User: The target is the transcription antitermination protein NusB from Kiloniella: MTVTEDNTKAPNASLKKSMARLALIQALFQIEFNQGSSKTVLDEFLNMRRDEEVDGLNIAAMDQKLFIELYKGINQERELLDDMLVSVLDKSWPIHRLDPLLRLVMIAGAYEIQQRVETPVKVIISEYVDVAHAFLGDKETAMVNGVLDRLAHSLRKDEF

The starting design is a 70-residue minibinder: SKLKIKPFMAWFANIPALNLSDELVKQIAKVLYRAIKNSDDLDDDEKKEFKKELDKDIKEAEERVKKAQQ

The predicted pose of the binder on its target:
């Protein structure tokens, strides 16, 4: 309806966190192919203009605290996260042949499941499945869901 | 809440020219073409228009990289 003034703010707190996870994946992808430092990419994302809006969304309005926490933690623990994924993936899914974006989505999801116990694991999985769906095909999206579900059952047993 | 493709289309504009490279442009372009192709929230006409916009954005990004290298 064209006349609502119901004070629906976009983005709300949940949407700001979803945007932070999207920005995280973009930032990690840039590091993958950029010869600059991780600090340079971090500063770039933190300095984005707030008035740049696309389709009612402004990624500069993301939850910056969440973005910084995930970005720094993943970059600091990257080798360990890679090893964890190698151990979880069976031989039919060799990690070095995965699409780089798919690998980064799984890395980010794995980190958050391991480190952010305050976020329900179902929310974490749903968020990274959404990111995968936006960028990848159905097969890759199903893989993200399956891998993160397996990790969740191992790392978050009390939520099942 | 599913994420939509349109916020992703501003990716090039948000990267400063000094942080762009030919390889990064190529890799982001690959991601964005695939996202347009696979989108379930765009009809065929919208996909065509978004591909035209992306082609323009890639050309502009390539020119920014070339200019930054002189």
């Amino acid at each position: 309806m064209t006349v609502t003034e119901d004070n629906t703010k976009a983005p709300n707190a949940s949407l700001k966190k979803s945007m932070a996870r999207l920005a995280l994946i973009q930032a990690l992808f840039q590091i993958e192919f950029n010869q600059g430092s991780s600090k340079t990419v971090l500063d770039e994302f933190l300095n984005m203009r707030r008035d740049e809006e696309v389709d009612g969304l402004n990624i500069a309005a993301m939850d910056q605290k969440l973005f910084i926490e995930l970005y720094k933690g993943i970059n600091q623990e990257r080798e360990l996260l890679d090893d964890m994924l190698v151990s979880v993936l069976d031989k039919s899914w060799p990690i070095h042949r995965l699409d780089p974006l798919l690998r980064l989505v799984m890395i980010a999801g794995a980190y958050e499941i391991q480190q952010r116990v305050e976020t329900p694991v179902k929310v974490i999985i749903s968020e990274y499945v959404d990111v995968a769906h936006a960028f990848l095909g159905d097969k890759e999206t199903a893989m993200v869901n399956g891998v993160l579900d397996r990790l969740a059952h191992s790392l978050r047993k009390d939520e099942f | 809440s599913k994420l939509k493709i349109k916020p992703f289309m501003a990716w090039f504009a948000n990267i400063p020219a000094l942080n762009l490279s030919d390889e990064l442009v190529k890799q982001i372009a690959k991601v964005l073409y695939r996202a347009i192709k696979n989108s379930d929230d765009l009809d065929d006409d919208e996909k065509k228009e978004f591909k035209k916009e992306l082609d323009k954005d890639i050309k502009e990004a390539e020119e920014r990289v070339k200019k930054a290298q002189q």

How does it sit on the target?

Advisor: All structures and binding effects here are computed estimates, untested by experiment. On the binder's first helix, K6 forms a salt bridge with target D55, F8 rests against target L22, A134 and F135, and W11 meets target Q26, F29 and Q30. The following loop reaches target E44. On the second helix, L24, Q27, I28 and V31 cover the area around target F29 and F33, while R34 pairs with target D99. This is the initial template, the best design so far against which a mutant is judged.

User: What does K2N/K6H/W11L do?

Advisor: It scores far below the template. Binder H6 loses the salt bridge to target D55, and L11 keeps target Q26 but gives up F29 and the hydrogen bond to Q30. Leucine lacks tryptophan's broad ring and hydrogen-bond donor, which may matter, though the substitutions cannot be judged separately.

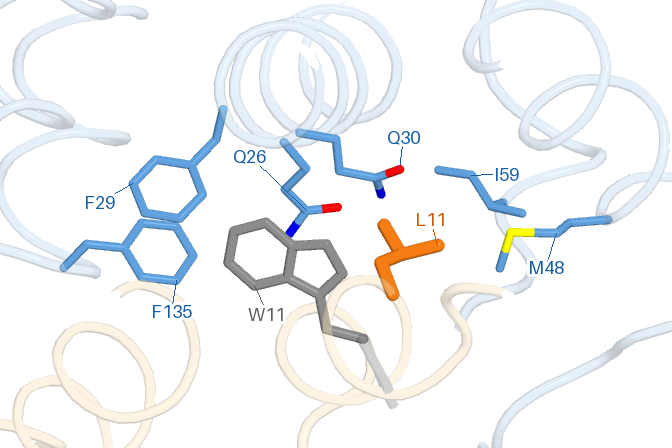
W11L near target Q26, F29 and Q30, with the old side chain gray, the new one orange and target residues blue. Here and below, any dashes link polar atoms that lie close in one sampled model; the text follows the consensus of the predictions, so the two can differ.

User: And L3V/A35K/N38A?

Advisor: This mutant is expected to hurt binding badly, and it cannot be placed reliably on the target. In the template, A35 lies against target F135, so a long, charged lysine may fit poorly there, but that is only an inference.

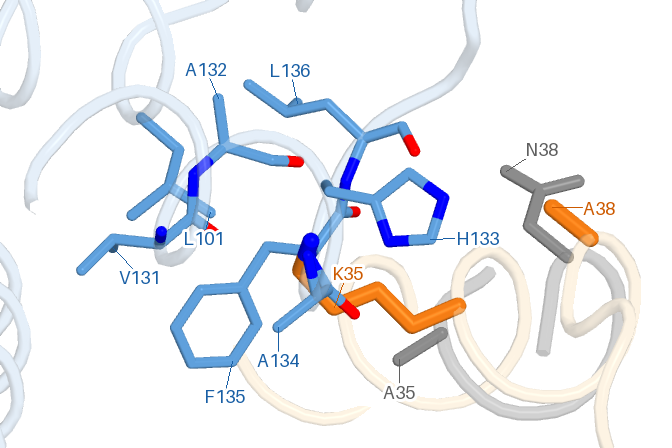
A35K and N38A laid onto the template's pose, near target A134, F135 and L136.

User: How does K4M/I28L fare?

Advisor: It far outperforms the starting design in silico and becomes the template. Binder K4 has no stable partner, whereas M4 nestles against target D130, V131, A134 and F135. Binder L28 keeps the contact with target F29. The pose shifts, and binder W11 loses target F29 and its hydrogen bond to Q30. Methionine plausibly suits its mostly nonpolar patch better than lysine, although either substitution could contribute.

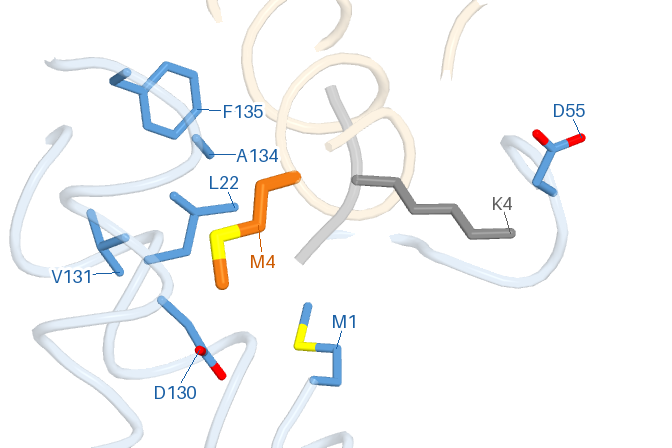
K4M beside target D130, V131, A134 and F135.

User: What about F8D/L20Y/L28Q?

Advisor: It scores far below the new template, with no dependable binding arrangement. The template's F8 lies on target L22, Q26 and F135, and its L28 on target F29. Burying charged or polar groups against these largely greasy surfaces is probably costly.

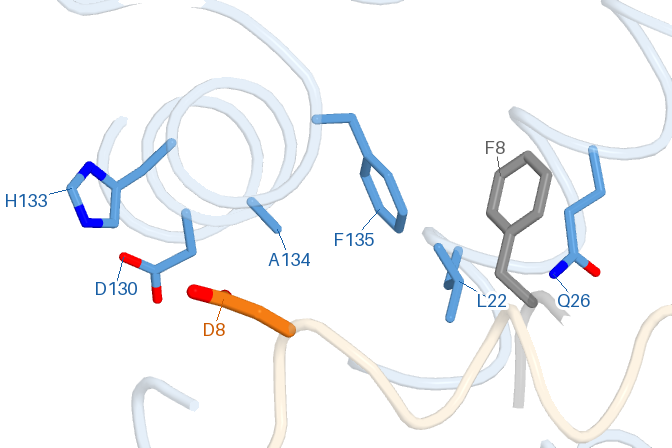
F8D laid onto the template's pose, near target L22, Q26 and F135.

User: What happens with S1W/M4Y/K6L?

Advisor: It underperforms by a wide margin in silico. Binder Y4 retains methionine's partners and adds target L22, but W1 finds no lasting contact and L6 loses target D55. The missing lysine or the tyrosine's polar hydroxyl could be responsible.

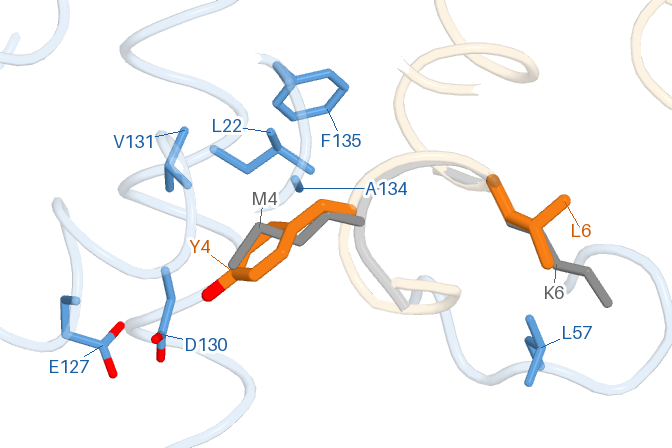
M4Y and K6L, with target L22, D130, V131 and F135.

User: And F8M/W11F?

Advisor: The pair is expected to hurt considerably. Binder F11 leaves target Q26, Q30 and F45 for L22 and I59. In the shifted pose, binder M8 reaches target V131, while binder M4 loses target D130 and V131. Hydrophobic character alone seems insufficient, and the original ring shapes may hold the helix in position.

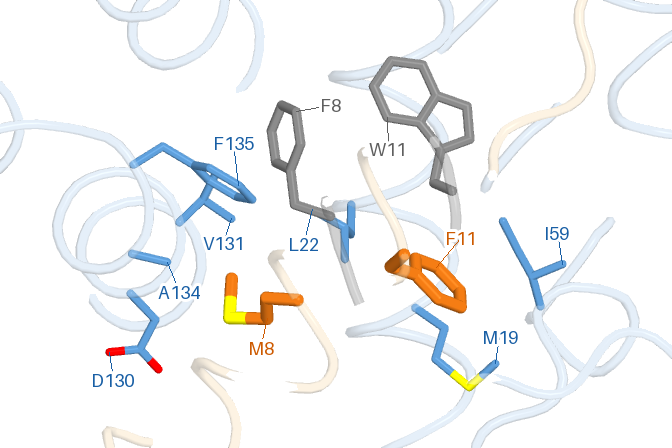
W11F and F8M near target L22, I59 and F135, with the old binder laid onto the new pose.

User: How about M4F/N14F/Q27E?

Advisor: It scores level with the template, which stays. Binder F4 covers methionine's patch plus target L22, F14 only grazes target M48, and E27 still lies on target F29 and F33. The salt bridge from binder K6 to target D55 disappears without a net penalty.

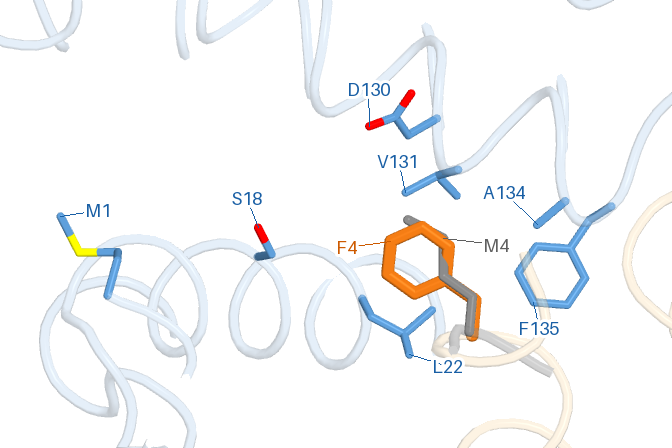
M4F among target L22, V131, A134 and F135.

User: What does Q27M/R34N do?

Advisor: It falls far below the template in silico. Binder M27 keeps target F29 and F33 and adds P100, but N34 loses arginine's salt bridge to target D99 and hydrogen bond to the F135 backbone. Binder L3, W11 and P16 also shed contacts, so the damage may be spread out.

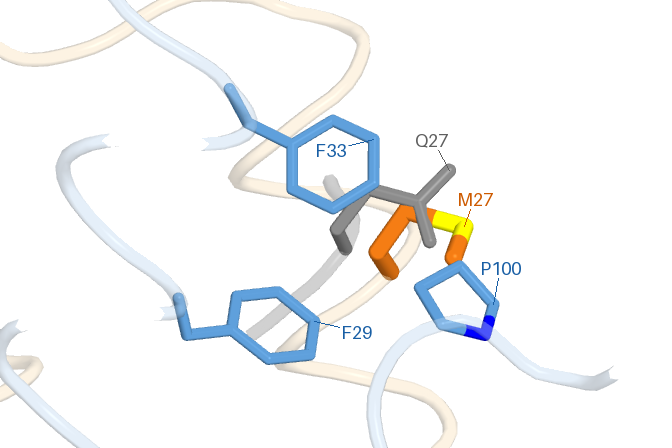
Q27M beside target F29, F33 and P100.

User: And I15A/L32I/R34A?

Advisor: This is expected to hurt greatly. Binder A34 cannot make arginine's links to target D99 and F135, I32 loses a faint touch on target F135, and A15 merely brushes target M48. Trimming several side chains together may remove too much support.

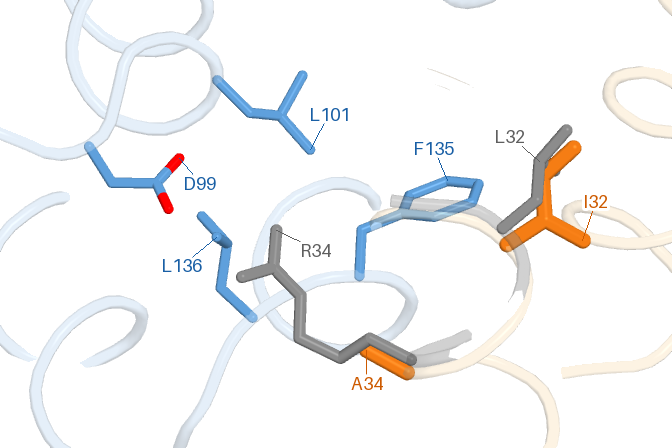
R34A and L32I near target D99, L101 and F135.

User: How does L3V/K6Y/P16R compare?

Advisor: It scores below the template. Binder V3 lets go of target L57, Y6 trades the D55 salt bridge for contact with target V54, and R16 loses proline's contact with target E44. A positive residue near an acidic one evidently does not guarantee a salt bridge.

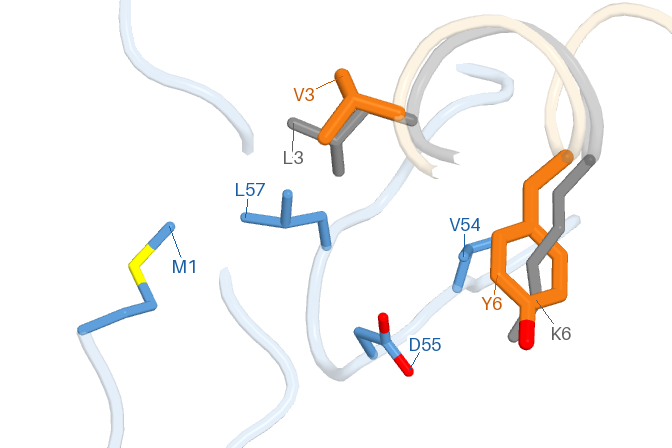
K6Y and L3V near target V54, D55 and L57.

User: What about I5R/W11Y/L20N?

Advisor: It underperforms heavily in silico. Binder R5 gains a hydrogen bond to target H133, but the pose moves, Y11 settles on target A23 and I59, and M4 loses target D130 and V131. The new contacts apparently fail to make up for the displaced ones.

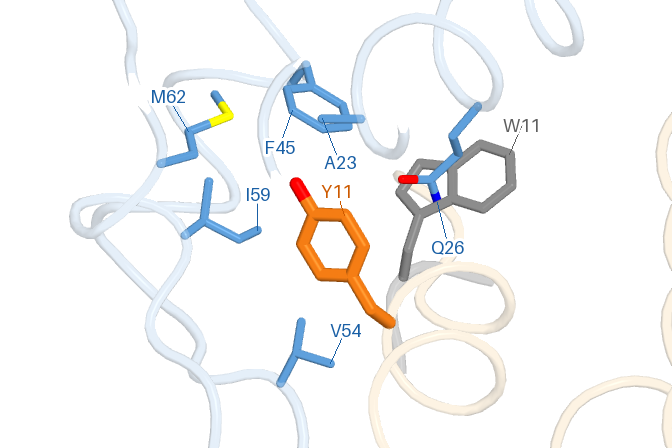
W11Y near target A23, Q26 and I59, with the old binder laid onto the new pose.

User: And L18Q/Q27K?

Advisor: Little change is expected, so the template stands. Binder Q18 exchanges contact with target T40 for a hydrogen bond to E44. Binder K27 lies on target F29 and F33 just as glutamine and glutamate do, suggesting that the side chain's carbon stem matters more there than its charge.

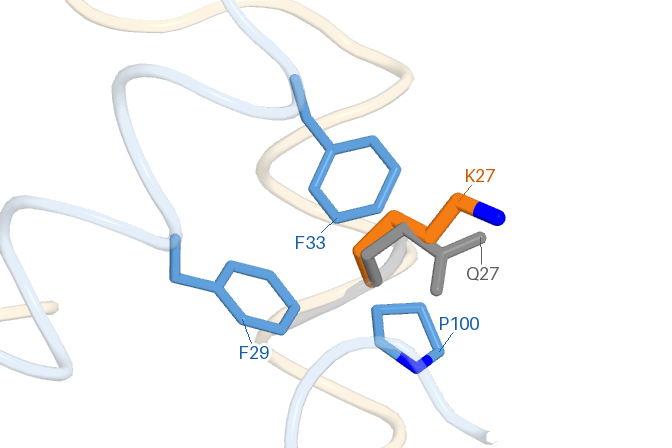
Q27K beside target F29, F33 and P100.

User: What happens with S21H/L28Y?

Advisor: It scores about the same and is not carried forward. Binder Y28 keeps target F29 and adds hydrogen bonds to Q26 and Q30, while H21 bonds to the target's F33 backbone instead of N34. Losses at binder L3, K6 and W11 may offset the gains.

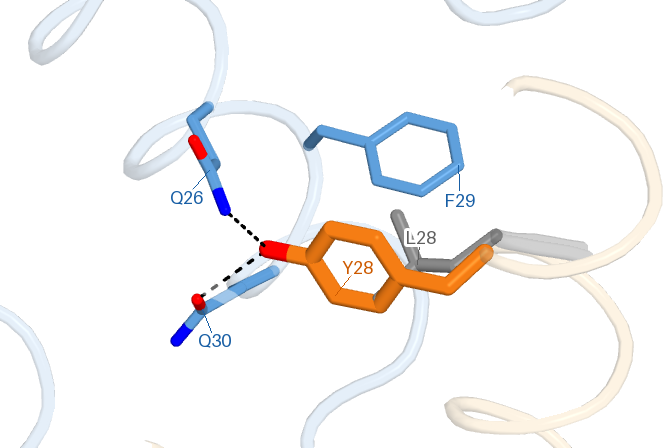
L28Y with target Q26, F29 and Q30.

User: How about N14Y/Q27I?

Advisor: This mutant scores far below the template. Binder Y14 only skims target E52, and I27 still meets target F29 and F33. Contacts slip at binder L3, K6 and N19, but similar losses occur in neutral mutants, so the contacts do not explain the drop.

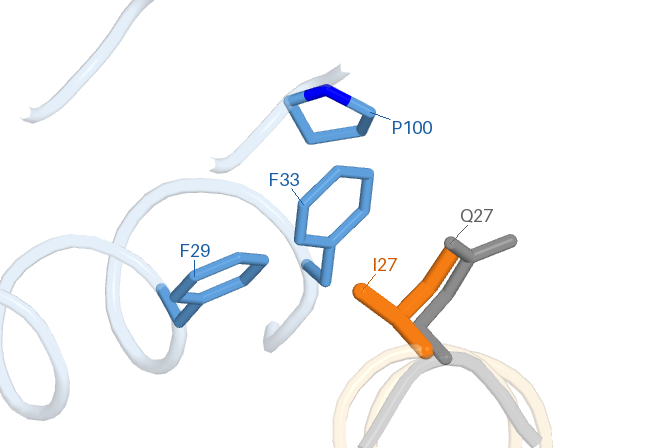
Q27I beside target F29, F33 and P100.

User: What does P7I/L18P/D22F do?

Advisor: It is expected to help, and it becomes the template. Binder I7 stays on target L22, P18 leaves target T40, and F22 has no stable partner. Meanwhile, binder W11 loses target Q30 but gains L22, A23 and a hydrogen bond to the I59 backbone. Proline disrupts helical hydrogen bonding, so replacing P7 may let the first helix seat better, though no mutant isolates this.

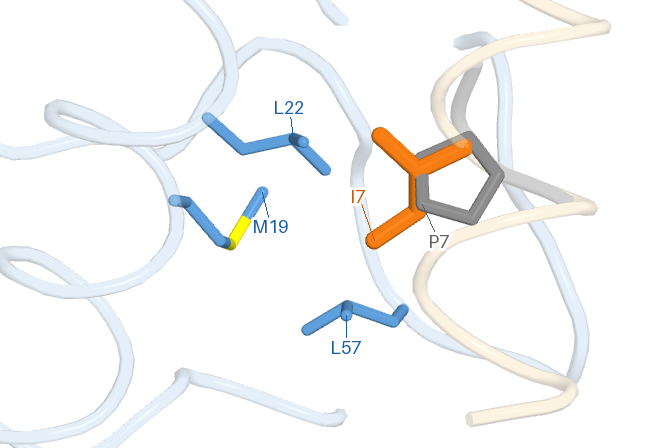
P7I near target M19, L22 and L57.

User: And A10M/R34V/D40S?

Advisor: It ties with the new template in silico, and the template is kept. Binder V34 loses arginine's polar links to target D99 and F135, while binder M10, L3 and I7 all gain contact with target V54. That packing may compensate, and the arginine appears replaceable in this setting.

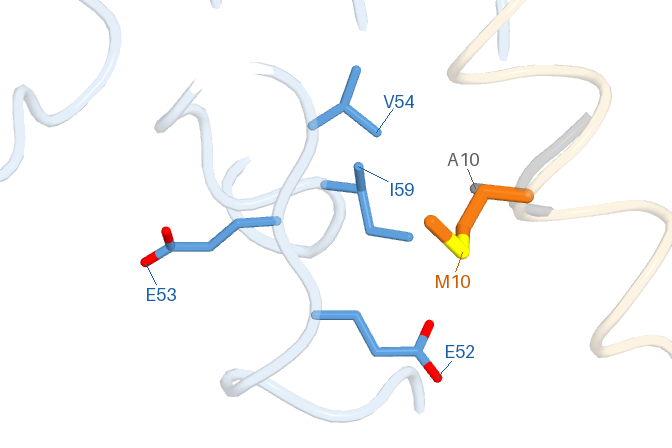
A10M near target V54 and I59.

User: How does M4L/L28F/A35Y fare?

Advisor: It scores on a par with the template and is not adopted. Binder L4 retains only target L22 and A134, F28 spreads across target Q26, F29 and Q30, and Y35 loses alanine's fit against target F135. The gains and losses may cancel.

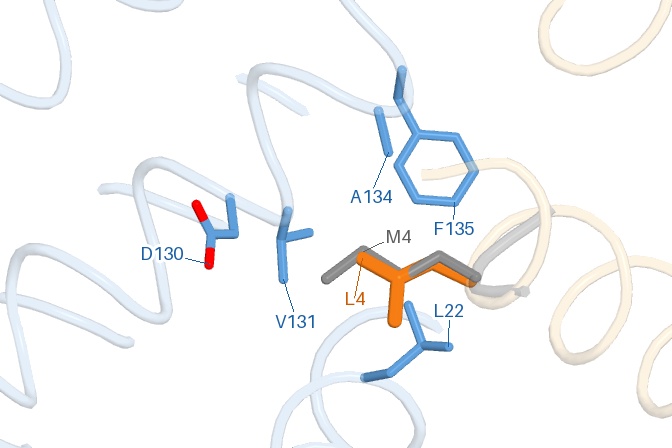
M4L among target L22, V131, A134 and F135.

User: Which design is best overall?

Advisor: The one carrying K4M/P7I/L18P/D22F/I28L, which scores far above the start and has a confidently predicted interface: SKLMIKIFMAWFANIPAPNLSFELVKQLAKVLYRAIKNSDDLDDDEKKEFKKELDKDIKEAEERVKKAQQ

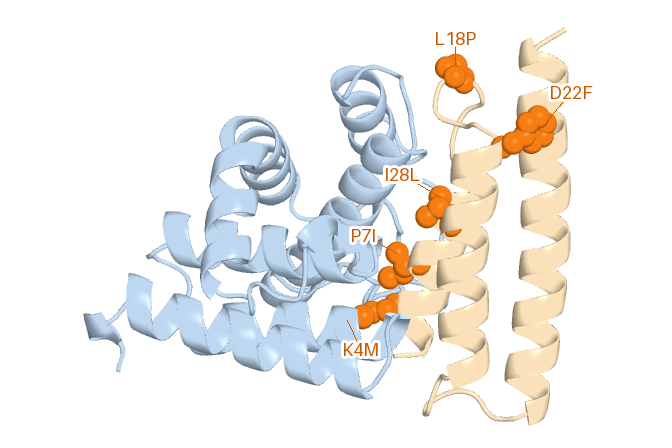
The final complex, with the target pale blue, the binder pale orange and side chains that differ from the start as orange spheres.

User: What does this target want from a binder?

Advisor: The predictions favor a first helix with a well-shaped hydrophobic face. Position 4 suits methionine against target L22, V131, A134 and F135, with phenylalanine and leucine tolerated in combinations. Binder F8 covers target L22, Q26 and F135, and W11 fits among target A23, Q26, F45, M48 and I59. Every mutant replacing binder F8, W11 or K6 underperforms, though always with other substitutions, and K6's salt bridge to target D55 can lapse without net cost. Isoleucine may serve better than proline at position 7.

In the loop, binder N19 hydrogen-bonds to target T40 and E44. On the second helix, the predictions favor nonpolar L24, L28 and V31 over target F29 and F33, with room for an aromatic ring at 28. Position 27 accepts long polar or charged side chains, whereas methionine and isoleucine appear only in poor mutants. Binder R34 seems worth keeping opposite target D99 unless packing improves elsewhere. The changes to avoid are charges at binder positions 8 and 35, which face target F135, and smaller side chains in place of W11.